# Reading a Mixed Surface: A Nanobody on a Helix-Turn-Helix Domain

A protein surface that mixes charge, greasy patches and exposed backbone poses an awkward chemical problem: a binder must satisfy each feature without spoiling its neighbor. The target here is a helix-turn-helix domain-containing protein from Gammaproteobacteria, possibly one domain of a longer chain. Such domains commonly bind DNA. The binder is a nanobody, a single antibody domain that reaches its target mainly through three loops, CDR1, CDR2 and CDR3. The structures and the outcomes below all come from computation; none has been measured. Residues are numbered sequentially along each chain, not by an antibody scheme.

Target sequence: MSSRSEQMLGKKGRRMNDSFVMMPHHVLAHDNFKTLSPRATKFLMDLLAQFRGNNNGDLCATLKTMRERGWNSSDQLHKAKNELIEKDVIIVARQGGLNKANLYAVTWFPIDECKGKLDVAPTRTAPVNWKNRSSSPLVGAKGS

Starting nanobody: EVQLVESGGGLVQAGGSLRLSCVASGIDLELLQTAWYRQPPGNERDWVATIGPRFTLYADSVKGRFTVSRDNAKNTLYLQMNSLEPEDTATYYCWDVRNEIWGQGTLVTVSS

The two are predicted to dock like this:
């Protein structure tokens, strides 16, 4: 009797054995996500592999860091990154430059403090409203 | 060739307003993430604001006083600066994430 109860707890352990990253259904169902190329989708998964629940903004995608994940071309990384930026999937949270890499945040979670590394301020809510079905870019001050 | 050209800087009294412009050529701003940075005299560049296709973000020091916006027809990024303080004195730059380029900057001086 007790051994079978322990086997049932093993199923519960399977659900709780590892950390995970949530992908909300309203993100997955949004046109900006559904139209991602396979390349951009792979890139996003490789960024999310670095996510630990409190480091949204401290995700890195240099060729050096991405090589162990099967990336061999800086051009392919740049194309994937730009697609995600154009569709509001990621934000550059720290501008790279001489001897430093860009750092990224995903846009369905708040941006974290990340130990003061970031250019941008942390946010209390996600910077992009993925529940808004419109894919139209923001229009600035009305000019006609 | 992609270029960013800032304008609209000048001397203004504390409490005043200015609107900075960043005109892009060689690229359309509509789907880009672009940002304003500023460099106070003798200091490093600091982030001010970012605008992307569907979001805006602001540094805490400028929230409520500055507004970033984009006019896609004119391919121009704006920074509306209200309630200016002497601490806002800096050279202001726009920056384009995709091409990783800076403009030449426009100087804002806020007198006390």
């Amino acid at each position: 009797m007790s051994s079978r109860s322990e086997q049932m707890l093993g199923k519960k352990g399977r659900r709780m054995n590892d950390s995970f990253v949530m992908m909300p259904h309203h993100v997955l169902a949004h046109d900006n996500f559904k139209t991602l190329s396979p390349r951009a989708t792979k890139f996003l998964m490789d960024l999310l592999a670095q996510f630990r629940g409190n480091n949204n903004g401290d995700l890195c995608a240099t060729l050096k860091t991405m090589r162990e994940r099967g990336w061999n071309s800086s051009d392919q990384l740049h194309k994937a990154k730009n697609e995600l930026i154009e569709k509001d999937v990621i934000i550059v949270a720290r501008q790279g430059g001489l001897n430093k890499a860009n750092l990224y945040a995903v846009t369905w979670f708040p941006i974290d403090e990340c130990k003061g590394k970031l250019d941008v301020a942390p946010t209390r809510t996600a910077p992009v409203n993925w529940k808004n079905r419109s894919s139209s870019p923001l229009v600035g001050a009305k000019g006609s | 060739e992609v270029q960013l050209v800032e304008s609209g800087g000048g001397l203004v009294q504390a409490g005043g307003s200015l609107r900075l412009s960043c005109v892009a050529s060689g690229i359309d701003l509509e789907l880009l993430q672009t940002a304003w940075y500023r460099q106070p005299p003798g200091n490093e560049r600091d982030w001010v604001a970012t605008i992307g296709p569907r979001f805006t973000l602001y540094a805490d020091s400028v929230k409520g006083r500055f507004t970033v916006s984009r006019d896609n027809a004119k391919n121009t990024l704006y920074l509306q600066m209200n309630s200016l303080e002497p601490e806002d004195t800096a050279t202001y730059y726009c920056w384009d994430v995709r091409n990783e380029i800076w403009g030449q900057g426009t100087l804002v001086t806020v007198s006390s």

In the starting model, binder Q33 in CDR1 lies along target strand residues I91 and V92. In CDR2, binder R54 forms a salt bridge with target D88, and F55 covers target I91 and V128. In CDR3, binder W95 rests on target Q95, while R98 and E100 pair with target E86 and K81, respectively. Each variant below is compared with the incumbent, the best design so far.

## CDR3 over Q95, CDR2 over D88

The first variant is W95L, a substitution near the start of CDR3. The modelled interface improves, and W95L becomes part of the incumbent. Both side chains pack against target Q95, so the local contact is kept with a smaller group. A plausible reason is that leucine supplies enough nonpolar surface here without tryptophan's bulk.

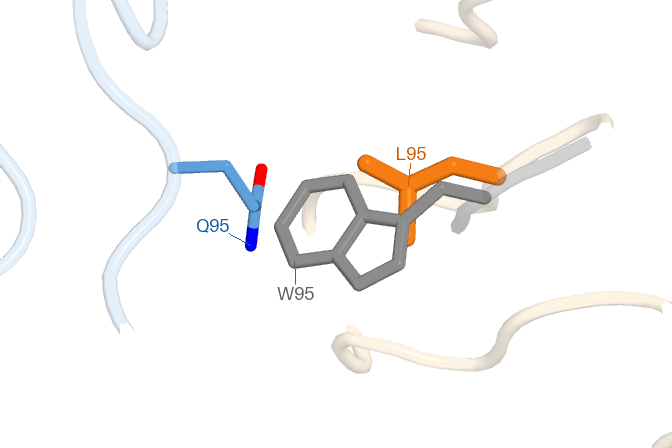
Close-up of W95L beside target Q95, with the old side chain in gray, the new one in orange and the target's residue in blue. Each close-up shows one of several predicted models, with close polar atoms joined by dashes; a bond that most other predictions lack is treated as absent in the text.

The next variant, R54L+L95W, changes CDR2 and puts tryptophan back in CDR3. The pair is predicted to be severely damaging, so the incumbent stays. Binder R54 had bonded to target H30 and the backbone of K87, and paired with D88; L54 keeps its backbone hydrogen bond to D88 but loses the salt bridge. Meanwhile W95 touches target V92 as well as Q95. Lost charge pairing and added bulk could both contribute, and this variant cannot separate them.

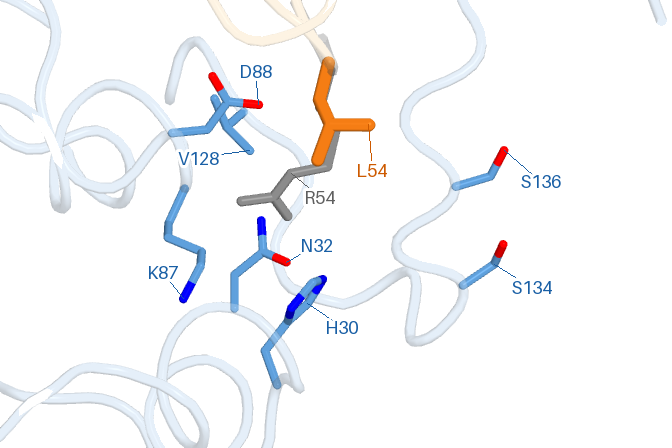
Close-up of R54L with target residues H30, K87, D88 and V128.

## The CDR1 edge and the CDR2 turn

In E30Q, a charged CDR1 residue gives way to its neutral relative. The substitution is predicted to be tolerated, with binding about level, and the incumbent is kept. Binder E30 makes only slight contact with target P137, and Q30 has no lasting contact at all. With so little at stake, removing the charge would be expected to matter little.

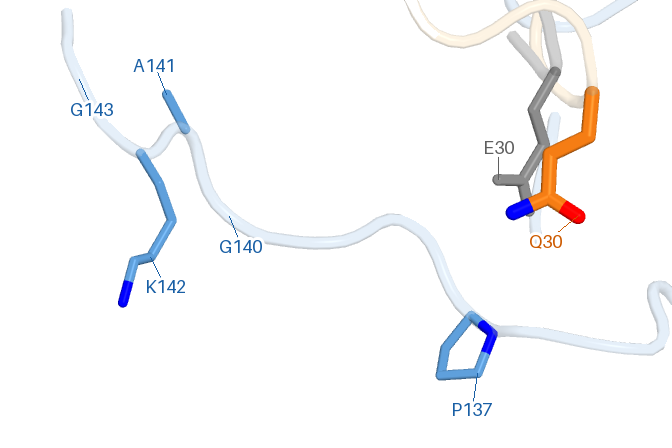
Close-up of E30Q near target residues P137, G140 and K142.

G52D adds an acidic side chain to a CDR2 glycine. It is expected to hurt badly, and the design is not carried forward. Binder G52 has no steady contact of its own, yet with D52 the model can no longer place the nanobody reliably. Glycine is the smallest residue, so there may simply be no room for a side chain at this point.

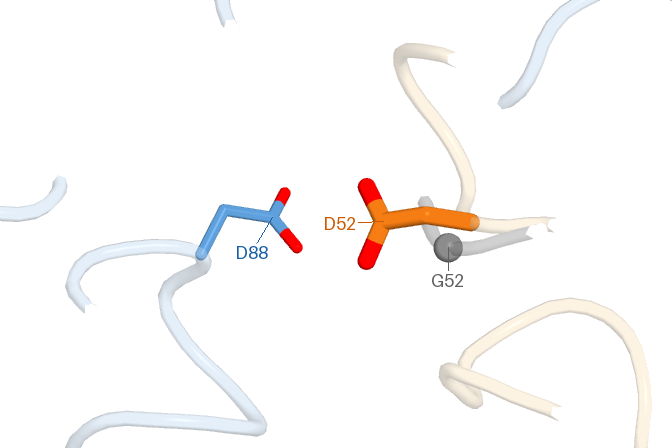
Close-up of G52D near target D88.

Q33R+G52R places arginine in both CDR1 and CDR2. The modelled interface deteriorates sharply, and the incumbent is unchanged. Binder Q33 had reached the backbone of target I85 and I90 through its side chain, while packing against I85 and I91. With both arginines present, no dependable placement emerges. Two large, charged side chains may be too much for this region, but the blame cannot be divided between them.

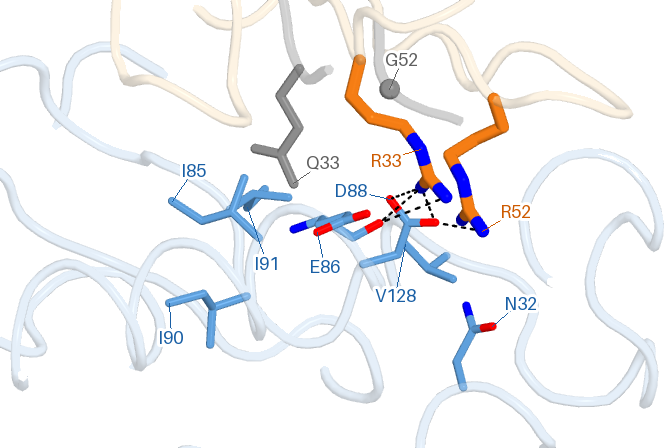
Close-up of Q33R and G52R with target residues I85, D88, I90 and I91.

## CDR3 between K81, E86 and Q95

R98E reverses the charge in the middle of CDR3. It is predicted to be highly damaging and is set aside. Binder R98 packs on target N82, its backbone bonds to K81, and in the starting model it also pairs with E86. The glutamate version yields no trustworthy pose. Repulsion between two acids, E98 on the binder and E86 on the target, is the likely explanation.

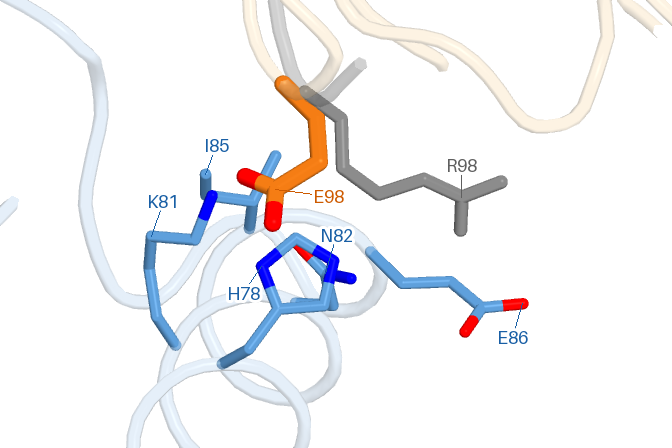
Close-up of R98E, laid onto the earlier design's pose, with target residues K81, N82 and E86.

L95Q exchanges a nonpolar CDR3 side chain for a polar one. Binding is expected to suffer heavily, and leucine remains in the incumbent. The binder's new glutamine does form a hydrogen bond with target Q95, where L95 had only packed. One more hydrogen bond evidently does not compensate in the model; perhaps this position depends on nonpolar surface.

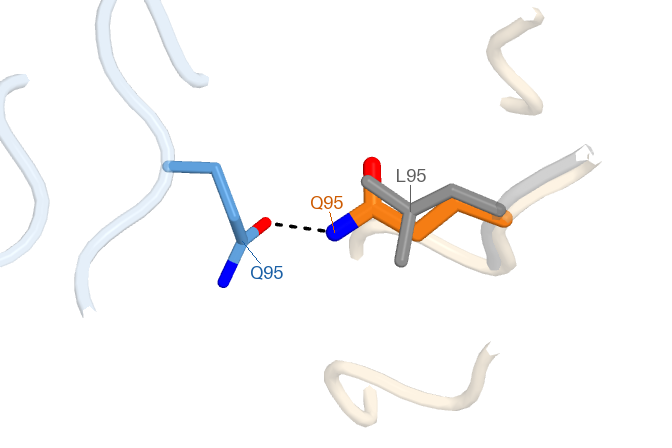
Close-up of L95Q facing target Q95.

Y58L+E100D trims a CDR2 aromatic and shortens a CDR3 acid by one carbon. The pair is predicted to be advantageous, and both substitutions enter the incumbent. Position 58 grazes target A121 before and after. At position 100, the hydrogen bond moves from target N102 to target Q95, and the backbone of binder V97 also gains a bond to Q95. The shorter acid may suit Q95 better, though the two substitutions are not tested separately.

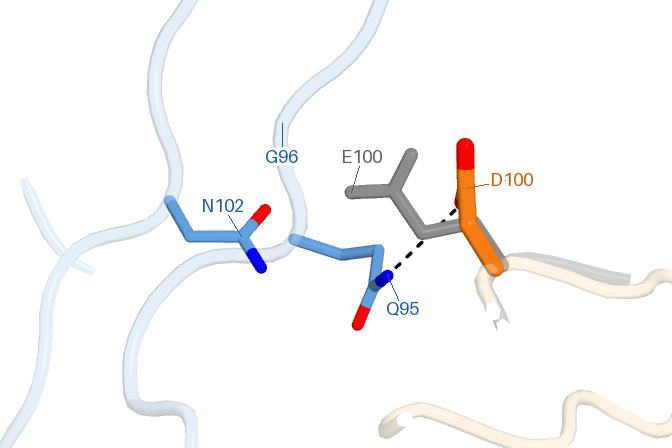
Close-up of E100D with target residues Q95, G96 and N102.

## CDR1 and CDR2 along the strand

Q33I+R54I replaces two polar side chains with branched nonpolar ones. The modelled interface collapses, and the incumbent stands. Binder Q33 now bonds to target D88 as well as to the backbone of I85 and I90; binder R54 holds H30, the backbone of K87, and D88. Isoleucine can make none of these side-chain hydrogen bonds, which plausibly explains the loss, but the shares of the two positions remain unknown.

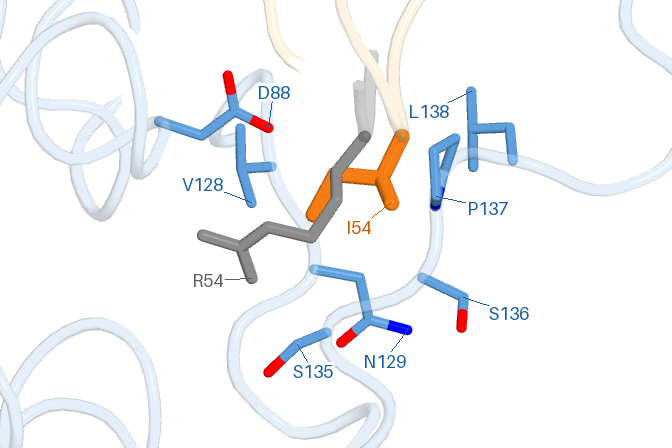
Close-up of R54I, laid onto the earlier design's pose, with target residues D88, V128 and P137.

E30W puts a large aromatic at the CDR1 edge. The change is predicted to be roughly neutral, and E30 is retained. Glutamate and tryptophan both pack against target P137, so the contact hardly differs. This edge appears to accommodate side chains of very different size and polarity.

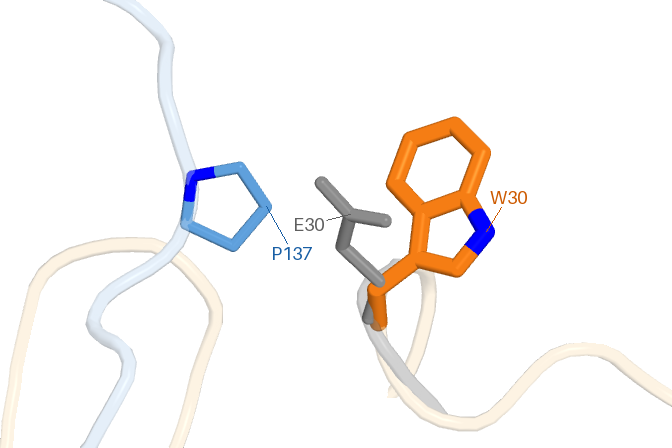
Close-up of E30W against target P137.

T50Y+G52R enlarges two neighboring CDR2 positions. It is expected to hurt severely, and neither substitution is kept. In the incumbent, T50 only brushes target V120 and G52 only brushes D88. The enlarged pair leaves the model without a convincing placement. Crowding is the simplest inference, since even a positive charge near target D88 brings no rescue; which residue matters more is unresolved.

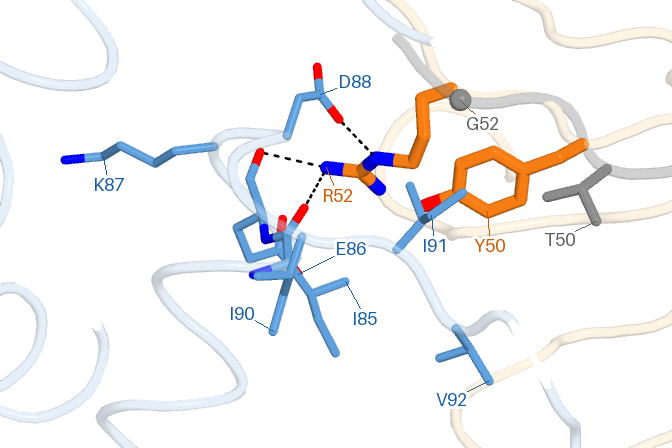
Close-up of T50Y and G52R with target residues I85, D88, I90 and V92.

## The charged contact at position 98

R98K swaps one positively charged CDR3 side chain for another. The modelled interface improves, and K98 joins the incumbent. Both residues form a salt bridge with target E86, pack on N82 and bond through their backbone to K81. Lysine adds packing against target I85. Its slimmer end group may let it keep the charge pairing while lying closer to that nonpolar neighbor.

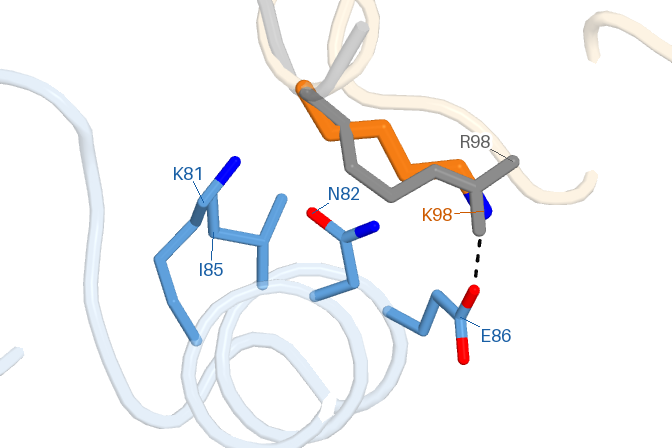
Close-up of R98K with target residues K81, N82, I85 and E86.

## The glutamine at position 33

Q33W+F55Q puts an aromatic into CDR1 and removes one from CDR2. The combination is predicted to be strongly damaging, so the incumbent is unaltered. Binder Q33 had bonded to the backbone of target I85 and I90 and to D88, while F55 packed on D88, I91 and V128. The variant has no well-defined pose. Tryptophan cannot reproduce glutamine's set of hydrogen bonds, and glutamine is a poor substitute for phenylalanine's nonpolar surface; either could be responsible.

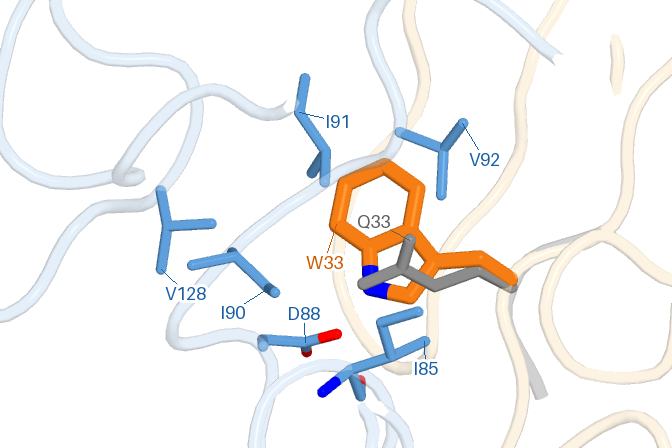
Close-up of Q33W, laid onto the earlier design's pose, with target residues I85, D88, I90 and I91.

Q33S tests a shorter polar side chain at the same CDR1 position, with nothing else altered. Binding is again expected to fall steeply, and Q33 is retained. The contacts with target I85, D88, I90 and I91 are no longer modelled with any confidence. Serine is polar but much shorter, so it probably cannot span the same set of partners. Here the loss belongs to position 33 alone.

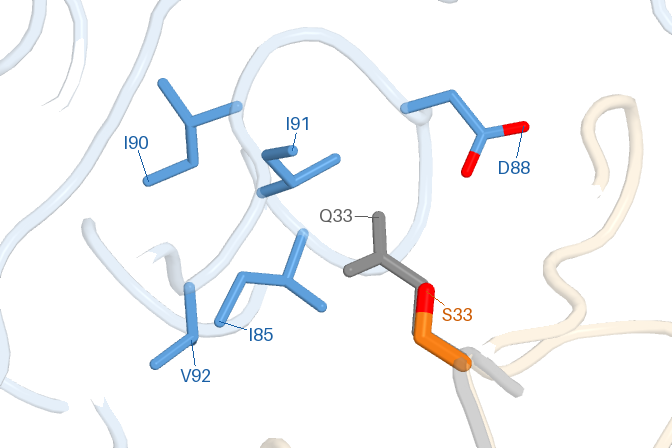
Close-up of Q33S, laid onto the earlier design's pose, with target residues I85, D88, I90 and I91.

## CDR2 beside D88 and P137

P53N replaces a rigid CDR2 residue with a polar one. The substitution is predicted to be tolerated, with no clear gain or loss, and P53 stays. Proline packs on target D88 and P137 and shares a backbone hydrogen bond with L138. Asparagine gives these up for a backbone bond to D88, and binder E30 loses its contact with P137. The new bond may partly offset the losses.

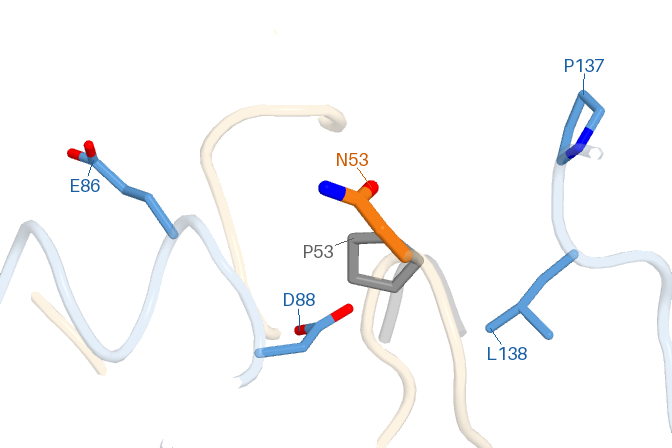
Close-up of P53N with target residues D88, P137 and L138.

R54L removes the CDR2 arginine without any accompanying change. Predicted binding stays about the same, and the incumbent keeps R54. Leucine retains the backbone bond to target D88 and packing on D88 and V128, but loses the salt bridge, the bonds to H30 and K87, and the contact with W130. The contacts alone do not explain why so much can go at so little cost; the retained nonpolar packing may help.

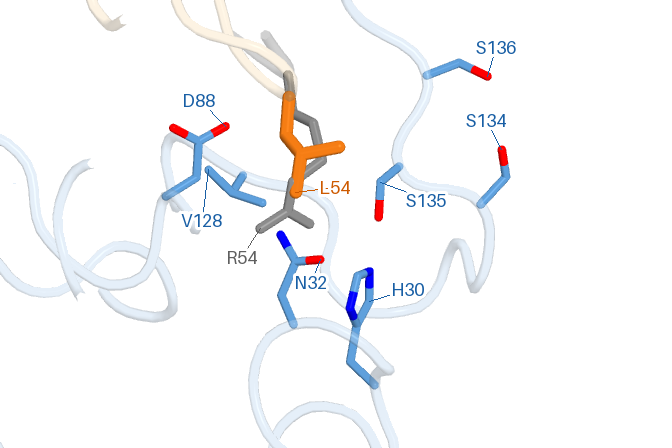
Close-up of R54L with target residues H30, D88, V128 and S134.

## CDR3 at positions 98 and 100

K98R+D100T restores arginine and replaces the nearby acid with a neutral residue. The modelled interface deteriorates, and the incumbent remains. Binder R98 keeps its salt bridge with target E86 but loses the packing on I85, while T100 still bonds to target Q95. The lost nonpolar contact may contribute, as may the missing negative charge, but the pair does not show which matters.

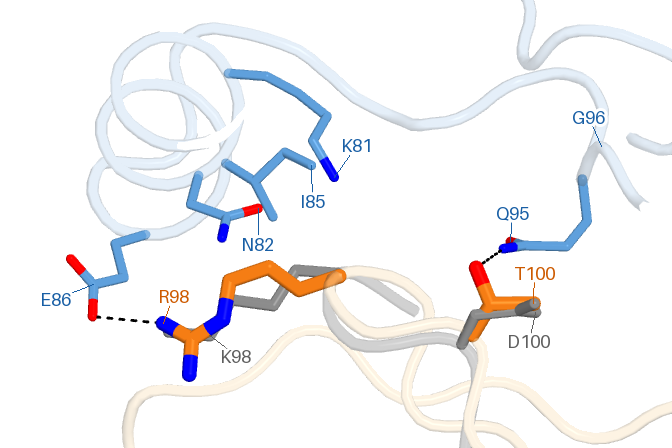
Close-up of K98R and D100T with target residues I85, E86 and Q95.

The best design overall is therefore the incumbent reached with R98K. It carries W95L, Y58L, E100D and R98K, and is predicted to bind far better than the starting nanobody.

Final nanobody: EVQLVESGGGLVQAGGSLRLSCVASGIDLELLQTAWYRQPPGNERDWVATIGPRFTLLADSVKGRFTVSRDNAKNTLYLQMNSLEPEDTATYYCLDVKNDIWGQGTLVTVSS

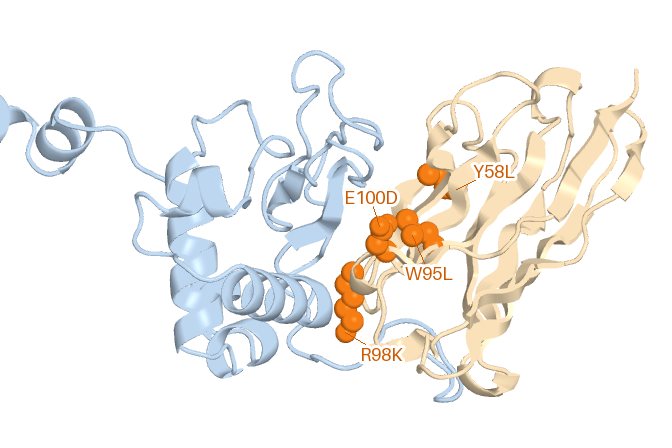
The whole final complex, with the target in pale blue, the binder in pale orange and the side chains that differ from the start as orange spheres.

## What this target wants from a binder

The predictions favor a binder that treats this surface as several small sites with different needs. At binder position 33, they favor glutamine, which combines polar reach to target I85, D88 and I90 with packing on I91. Serine alone is badly damaging; arginine, isoleucine and tryptophan also fail, though each was paired with another substitution.

At position 98, the favored side chain is positively charged, to pair with target E86. Lysine is preferred to arginine in the direct comparison, and glutamate should be avoided. At position 95, a medium-sized nonpolar residue suits target Q95: leucine outperforms tryptophan and, by a wide margin, glutamine. Position 100 seems to welcome a short acid near Q95, but that evidence comes from paired substitutions, as does any benefit of leucine at position 58.

Position 52 is best left as glycine. Aspartate alone is strongly disfavored, and arginine fares no better in either pairing. Positions 30, 53 and 54 are more forgiving: glutamine or tryptophan at 30, asparagine at 53 and leucine at 54 each leave predicted binding about level. Even the many contacts of R54 are thus not a reliable guide to its importance. Positions 50 and 55 remain open questions, because neither was changed alone.

The broader lesson is to match size and polarity together. An added hydrogen bond does not guarantee a better interface, and a lost salt bridge does not guarantee a worse one.